The target is a DUF1566 domain-containing protein from Dechloromonas sp. TW-R-39-2.

Target sequence: MSNIGIPELSEGERYLGVFSDLSGNLHHTILLSGDNDFAKWSAQMAWAKSIGGDLPTRAELLMAYETLPEAFQKTGYWSNTTHRSESGWAWFQHFGYGTQYYGHKDDELRARAVRRLPIQ

Starting nanobody, numbered sequentially along the chain: QVQLVESGGGLAQAGGSLRLSCAASGRTFSTYDMAWFRQPPGKEREFVAAGKFSEGKTYYADSVKGRFTISRDNAKNTVYLQMNSLKPEDTAVYYCAAAKRFLGPFPEFIDYWGQGTQVTVSS

Computed backbone of the complex, before any changes:
Amino acid sequence: MSNIGIPELSEGERYLGVFSDLSGNLHHTILLSGDNDFAKWSAQMAWAKSIGGDLPTRAELLMAYETLPEAFQKTGYWSNTTHRSESGWAWFQHFGYGTQYYGHKDDELRARAVRRLPIQ
Amino acid sequence: QVQLVESGGGLAQAGGSLRLSCAASGRTFSTYDMAWFRQPPGKEREFVAAGKFSEGKTYYADSVKGRFTISRDNAKNTVYLQMNSLKPEDTAVYYCAAAKRFLGPFPEFIDYWGQGTQVTVSS
Repeated sequence: MSNIGIPELSEGERYLGVFSDLSGNLHHTILLSGDNDFAKWSAQMAWAKSIGGDLPTRAELLMAYETLPEAFQKTGYWSNTTHRSESGWAWFQHFGYGTQYYGHKDDELRARAVRRLPIQ
Repeated sequence: QVQLVESGGGLAQAGGSLRLSCAASGRTFSTYDMAWFRQPPGKEREFVAAGKFSEGKTYYADSVKGRFTISRDNAKNTVYLQMNSLKPEDTAVYYCAAAKRFLGPFPEFIDYWGQGTQVTVSS
């Protein structure tokens, strides 16, 4: 039996887990340091990119709620995922209620960013 | 203590217009986000429009964008839904809703609901 091992983390980073895409490619997801104040979805997307990351997916935020809830304030955090059929809306994880919702992209929610490391 | 009462529903022809009103009582709603939902026959209640008026923001479901307008008259403590270019698909019971903070079109974010007003659009 072996474990995958946690990759080397920088100060303030937290390990979030292993995720796959539909082709079966795996990656580690690592929560970056920093918790950005309330801003609209597009601004949070740009902020996450500016610090070398991305907003989490819905799956990554659900894992964060289950395993690292203390790293978040008890409010809404933007995901990188837009609503499939209603334009202008994106998904977020509420760390108080524990549920995912979609909110209008012009509303202001918090964000944390992740980076992803391919597993070969 | 707080009541929301919708009015202005009724029968309209396709292509016509109606204006719904939501009169609020029991407190000032100037700091509340206001919304309209509707329940078509045999379907679940669905989001129509929201006004975060203190922030100057209004949001609409894609199915009503460009046809419906939410507005507010603070002096009358009343919210409106102007419905233009009505379609048979707009037939529903329309509900006014108030939230201290509207984060999305989910019941747990709504603090007060009206009792509803019927809108019927014939072809």

Every structure here is predicted, and every binding outcome is inferred from those predictions rather than measured.

## Step 1: F109L

Binder Phe109, in CDR3, packs against target Phe92, Tyr97 and Tyr101. With F109L on the binder, predicted binding goes up relative to the starting design.

Leu109 keeps only target Tyr101. Binder Leu103 picks up target Tyr97, while binder Glu108 loses its hold on target Tyr101. The smaller side chain may let the loop settle differently, though the contacts do not clearly explain the gain. This design becomes the reference, the best so far, on which further changes are made.

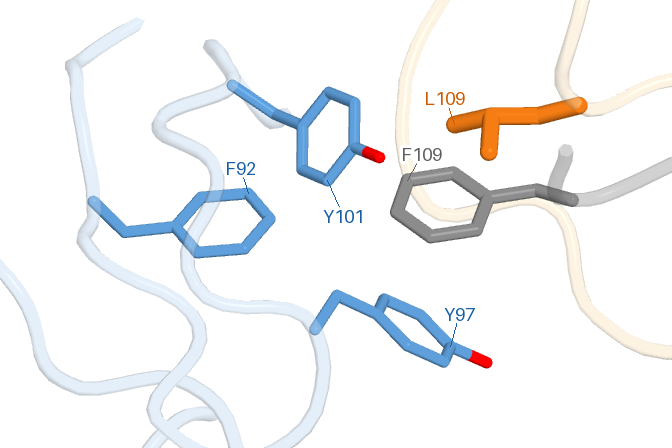
F109L near target Phe92, Tyr97 and Tyr101, with the old side chain gray, the new one orange and target residues blue. Throughout, dashed lines are the polar contacts of just the one model drawn; a bond that most other predictions lack is treated as absent in the text.

## Step 2: F106V

Binder Phe106, also in CDR3, rests on Tyr101 and Tyr102, neighbors in a target strand. Against the reference, F106V is predicted to be strongly unfavorable.

The variant has no reliable bound pose. Valine is hydrophobic but short and branched, and probably cannot replace a broad ring against the tyrosines. The reference stands.

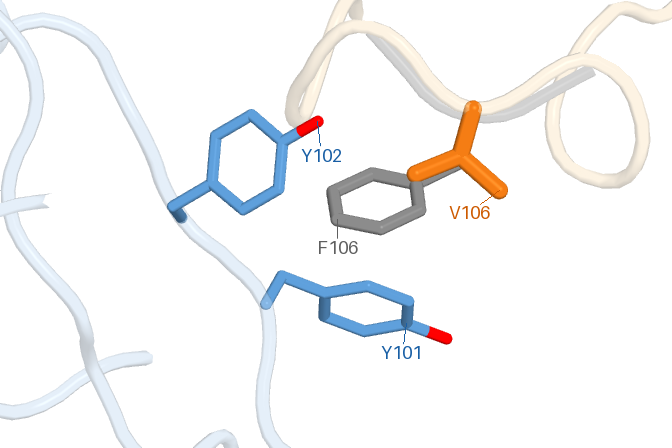
F106V laid onto the reference pose, with target Tyr101 and Tyr102.

## Step 3: E55R+Y59T

In CDR2, binder Glu55 lies near the like charge of target Asp107, and binder Tyr59 packs on target Trp89 and His104. Consider E55R+Y59T: relative to the reference, predicted affinity is greatly lowered.

No convincing complex emerges. Arginine could in principle attract the aspartate, while threonine gives up an aromatic ring, but their effects cannot be separated. Neither is kept.

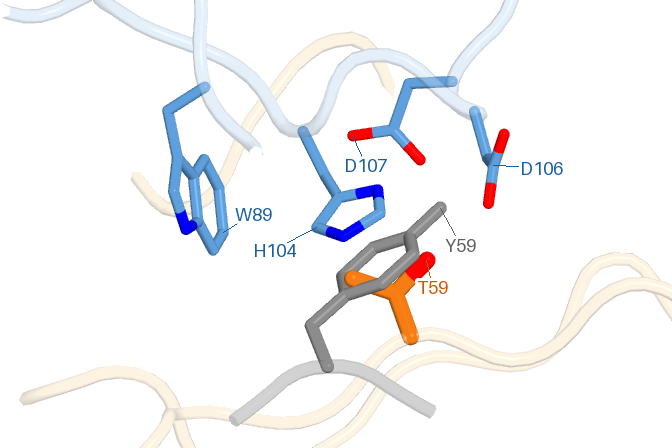
Y59T with target Trp89, His104, Asp106 and Asp107.

## Step 4: Y59M+F106L

This pair replaces binder Tyr59, on target Trp89 and His104, and binder Phe106, on target Tyr101 and Tyr102. The prediction flags a possible large loss of affinity.

The binder's placement becomes uncertain. Both replacements are hydrophobic but lack a flat ring, so shape may matter at one or both sites. The reference is unchanged.

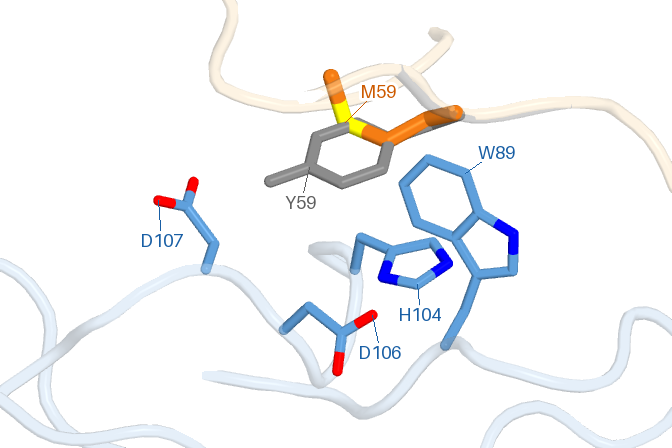
Y59M laid onto the reference pose, with target Trp89, His104, Asp106 and Asp107.

## Step 5: F106A+L109F

Binder Phe106 covers target Tyr101 and Tyr102, and binder Leu109 touches target Tyr101. With F106A+L109F, predicted binding falls far below the reference.

Ala106 only grazes target Tyr102, Phe109 now packs on that same tyrosine, and binder Leu103 leaves target Tyr97. The restored ring at 109 apparently cannot make up for the one removed at 106. The pair is dropped.

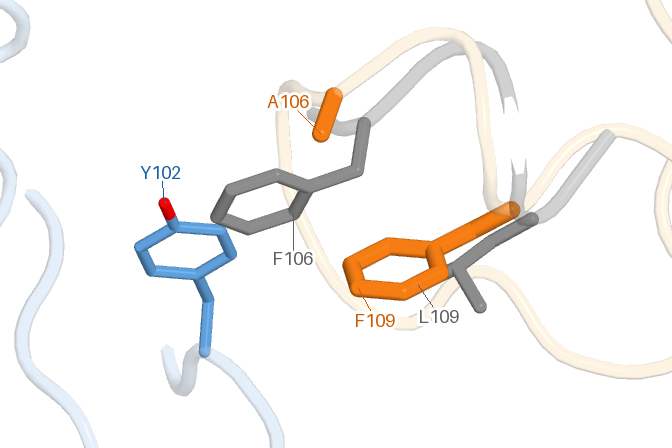
L109F and F106A near target Tyr102, with the old binder laid onto the new pose.

## Step 6: F106Y

This change adds a hydroxyl to binder Phe106, the ring on target Tyr101 and Tyr102. F106Y is computed to be highly unfavorable for binding.

No pose can be trusted, so the reason is an inference: the site may lack room or a hydrogen-bond partner for the hydroxyl. Aromatic character alone seems insufficient, and Phe106 stays.

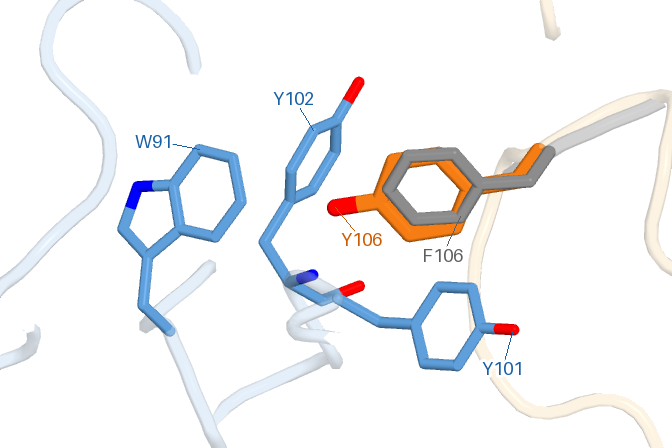
F106Y laid onto the reference pose, with target Trp91, Tyr101 and Tyr102.

## Step 7: L103Y+F106M

In CDR3, binder Leu103 packs on target Tyr97, and binder Phe106 on target Tyr101 and Tyr102. With L103Y+F106M, predicted affinity is lowered relative to the reference.

Tyr103 moves to target Tyr101, Met106 lies against target Trp91 and Tyr102, and binder Pro105 reaches target His83. The salt bridge to target Asp107 passes from binder Lys52 to Lys57, which loses its hydrogen bond to the backbone of target Asp106. The interface seems to rearrange into a poorer fit, though neither change can be singled out. The reference holds.

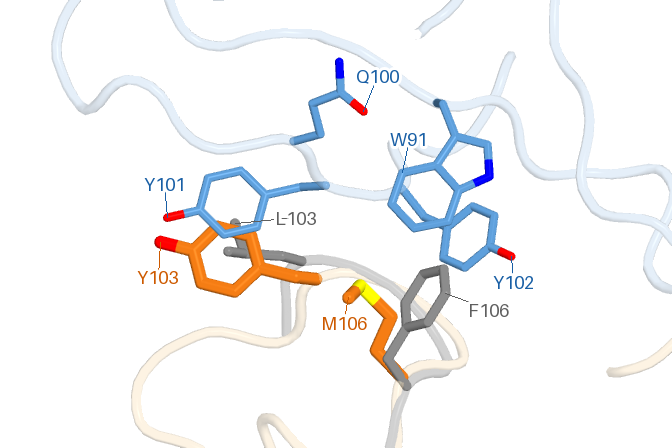
L103Y and F106M near target Trp91, Gln100, Tyr101 and Tyr102, with the old binder laid onto the new pose.

## Step 8: L109V

Binder Leu109 leans on target Tyr101. L109V is flagged for a possible steep drop in predicted affinity.

The modelled complex is unreliable. Leucine and phenylalanine both reach the tyrosine, whereas valine may be too short, or its branching near the backbone may disturb the loop. Leu109 remains.

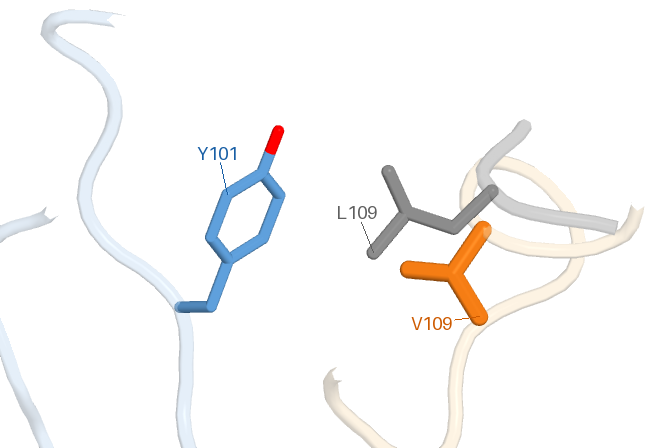
L109V laid onto the reference pose, with target Tyr101.

## Step 9: E55H

Binder Glu55 sits close to target Asp107, both negatively charged. With E55H on the binder, predicted binding is sharply down from the reference.

His55 makes no consistent target contact, and binder Arg101 gains a hydrogen bond to the backbone of target Glu108. These contacts do not explain the loss. The glutamate may help organize CDR2, so an apparent repulsion is not necessarily worth removing. The change is discarded.

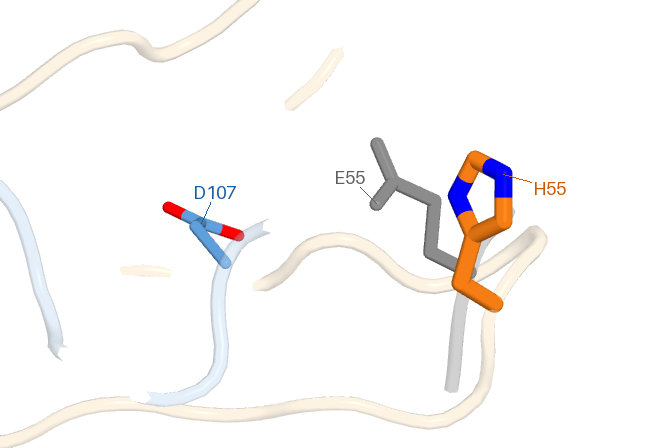
E55H beside target Asp107.

## Step 10: K52I

Binder Lys52, in CDR2, forms a salt bridge with Asp107 in a target loop. K52I is predicted to be very unfavorable.

The variant finds no dependable pose. Isoleucine removes the positive charge and offers the carboxylate no polar partner, a likely reason for the loss. Lys52 is retained.

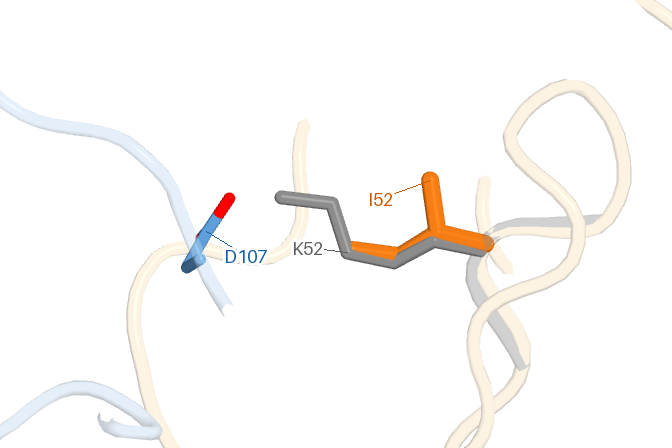
K52I laid onto the reference pose, with target Asp107.

## Step 11: Y59H+L109F

Binder Tyr59 packs on target Trp89 and His104, and binder Leu109 on target Tyr101. Consider Y59H+L109F: relative to the reference, predicted affinity is raised.

His59 keeps both packing partners, and also touches and hydrogen-bonds to target Asp107. Binder Lys52 now packs on that aspartate without a salt bridge. Phe109 spans target Tyr97 and Tyr101, binder Leu103 leaves Tyr97, and binder Glu108 regains its packing and hydrogen bond with Tyr101.

Because L109F restores the original residue, comparison with the start isolates Y59H as beneficial. The compact, polar ring may fit better between tryptophan and aspartate, although the starting Tyr59 has the same partners. This design becomes the reference.

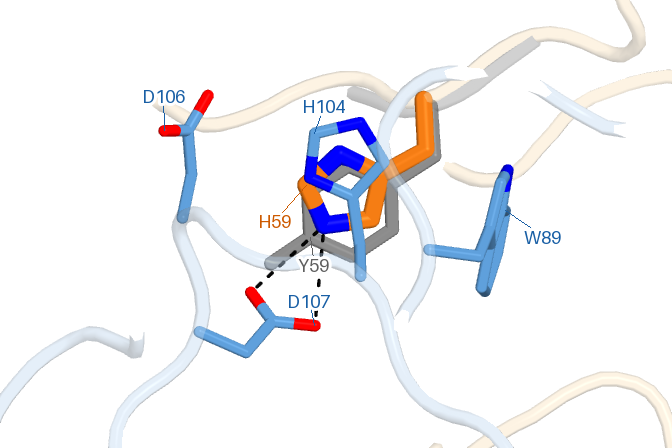
Y59H with target Trp89, His104, Asp106 and Asp107.

## Step 12: P105R+E108Y

In CDR3, binder Pro105 packs on target Trp89 and Tyr102, while binder Glu108 packs on and hydrogen-bonds to target Tyr101. The prediction flags P105R+E108Y as a possible major affinity loss against the new reference.

No credible pose results. Both side chains grow, and the loop loses proline's rigidity, so crowding or a changed loop shape could be responsible. Neither change carries forward.

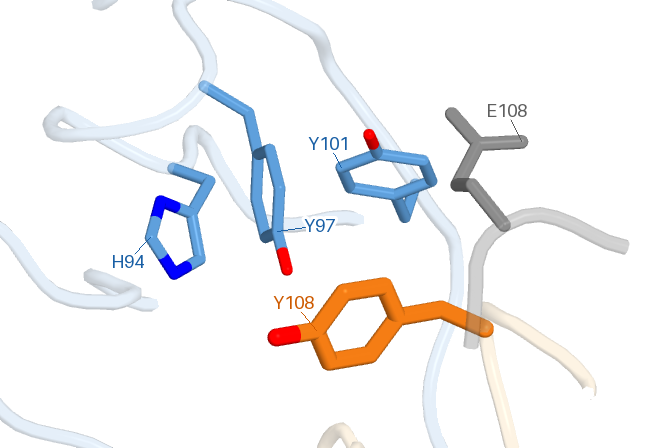
E108Y laid onto the reference pose, with target His94, Tyr97 and Tyr101.

## Step 13: P105A+E108G

Here the same residues shrink: binder Pro105, on target Trp89 and Tyr102, and binder Glu108, on target Tyr101. Predicted binding drops far below the reference.

Ala105 packs on target Tyr102 and forms a backbone-to-backbone hydrogen bond with it, but loses Trp89. Gly108 has no lasting contact, and binder Phe106 slips off target Tyr102. Binder Lys52 recovers its salt bridge to target Asp107. Lost packing and a looser loop plausibly outweigh the new polar contacts, with each change's share unknown. The reference stays.

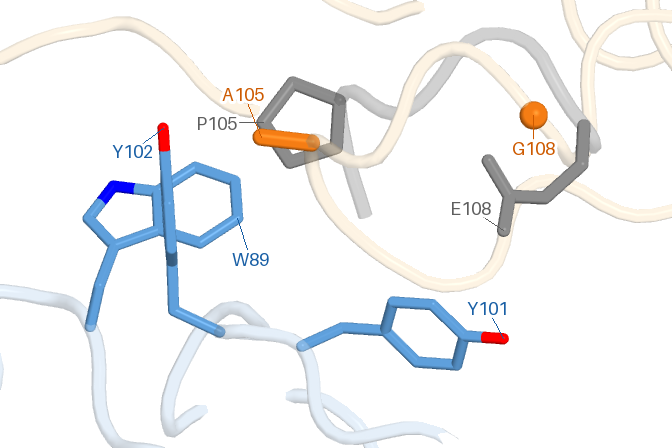
P105A and E108G with target Trp89, Tyr101 and Tyr102.

## Step 14: F106V

Binder Phe106 still rests on target Tyr101 and Tyr102, now in a design carrying His59 and Phe109. In this setting, F106V is predicted to be strongly unfavorable.

As in step 2, the pose is uncertain, suggesting that the need for this ring persists in both backgrounds. Phe106 is kept.

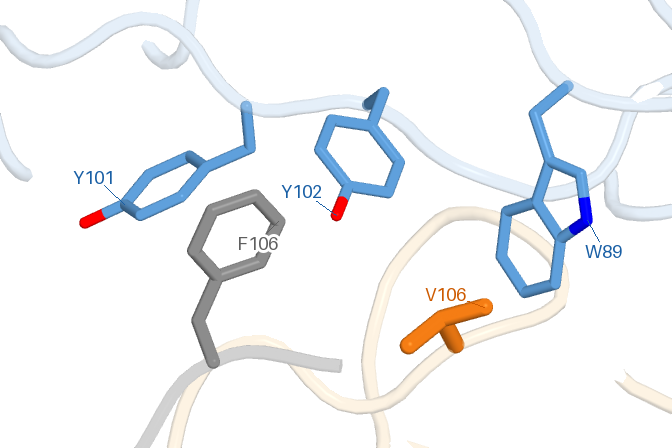
F106V laid onto the reference pose, with target Trp89, Tyr101 and Tyr102.

## Step 15: P105F+F106S

Binder Pro105 touches target Trp89 and Tyr102, and binder Phe106 touches target Tyr101 and Tyr102. With P105F+F106S, predicted affinity is much lower than the reference's.

The binder cannot be placed reliably. Moving the ring one position earlier probably points it elsewhere, while also removing the proline and leaving a small polar serine at 106. The pair is not adopted.

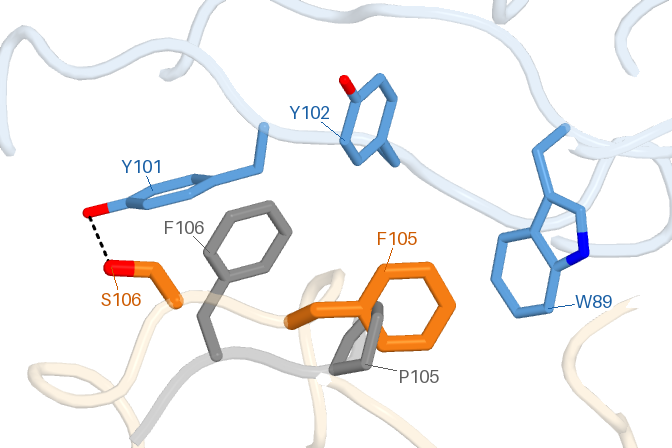
P105F and F106S with target Trp89, Tyr101 and Tyr102.

## What the target wants

The best design comes from step 11 and differs from the start only by Y59H. Its modelled interface is confident, and its predicted binding is far better than the start's.

Final sequence: QVQLVESGGGLAQAGGSLRLSCAASGRTFSTYDMAWFRQPPGKEREFVAAGKFSEGKTHYADSVKGRFTISRDNAKNTVYLQMNSLKPEDTAVYYCAAAKRFLGPFPEFIDYWGQGTQVTVSS

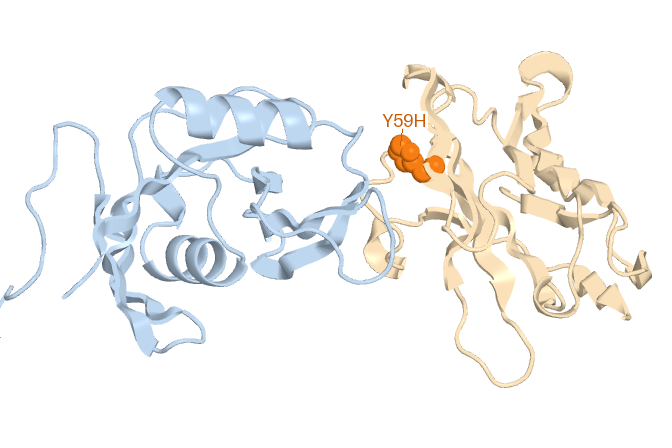
The final complex, with the target pale blue, the binder pale orange and the side chain that differs from the start as orange spheres.

The predictions favor close packing of CDR3 on the target's aromatic surface. Binder position 106 prefers phenylalanine against target Tyr101 and Tyr102, and every variant replacing it fares worse. Position 109 accepts a sizable hydrophobe, phenylalanine or leucine, on target Tyr101. Binder Pro105 and Glu108 appear worth keeping, although they are only changed in pairs.

In CDR2, the predictions favor histidine at 59, packing on target Trp89 and His104 and hydrogen-bonding to Asp107. They also favor lysine at 52 and, despite its charge, glutamate at 55 near that aspartate. Binder Phe47 on target Trp89, Lys57 on the backbone of target Asp106, and Asp62 on target Glu86 and Ser87 complete the interface, but their preferences are untested.

The predictions argue against shrinking or hydroxylating binder Phe106, placing valine at 109, putting a hydrophobe such as isoleucine at 52, and replacing Glu55 merely to relieve a like charge.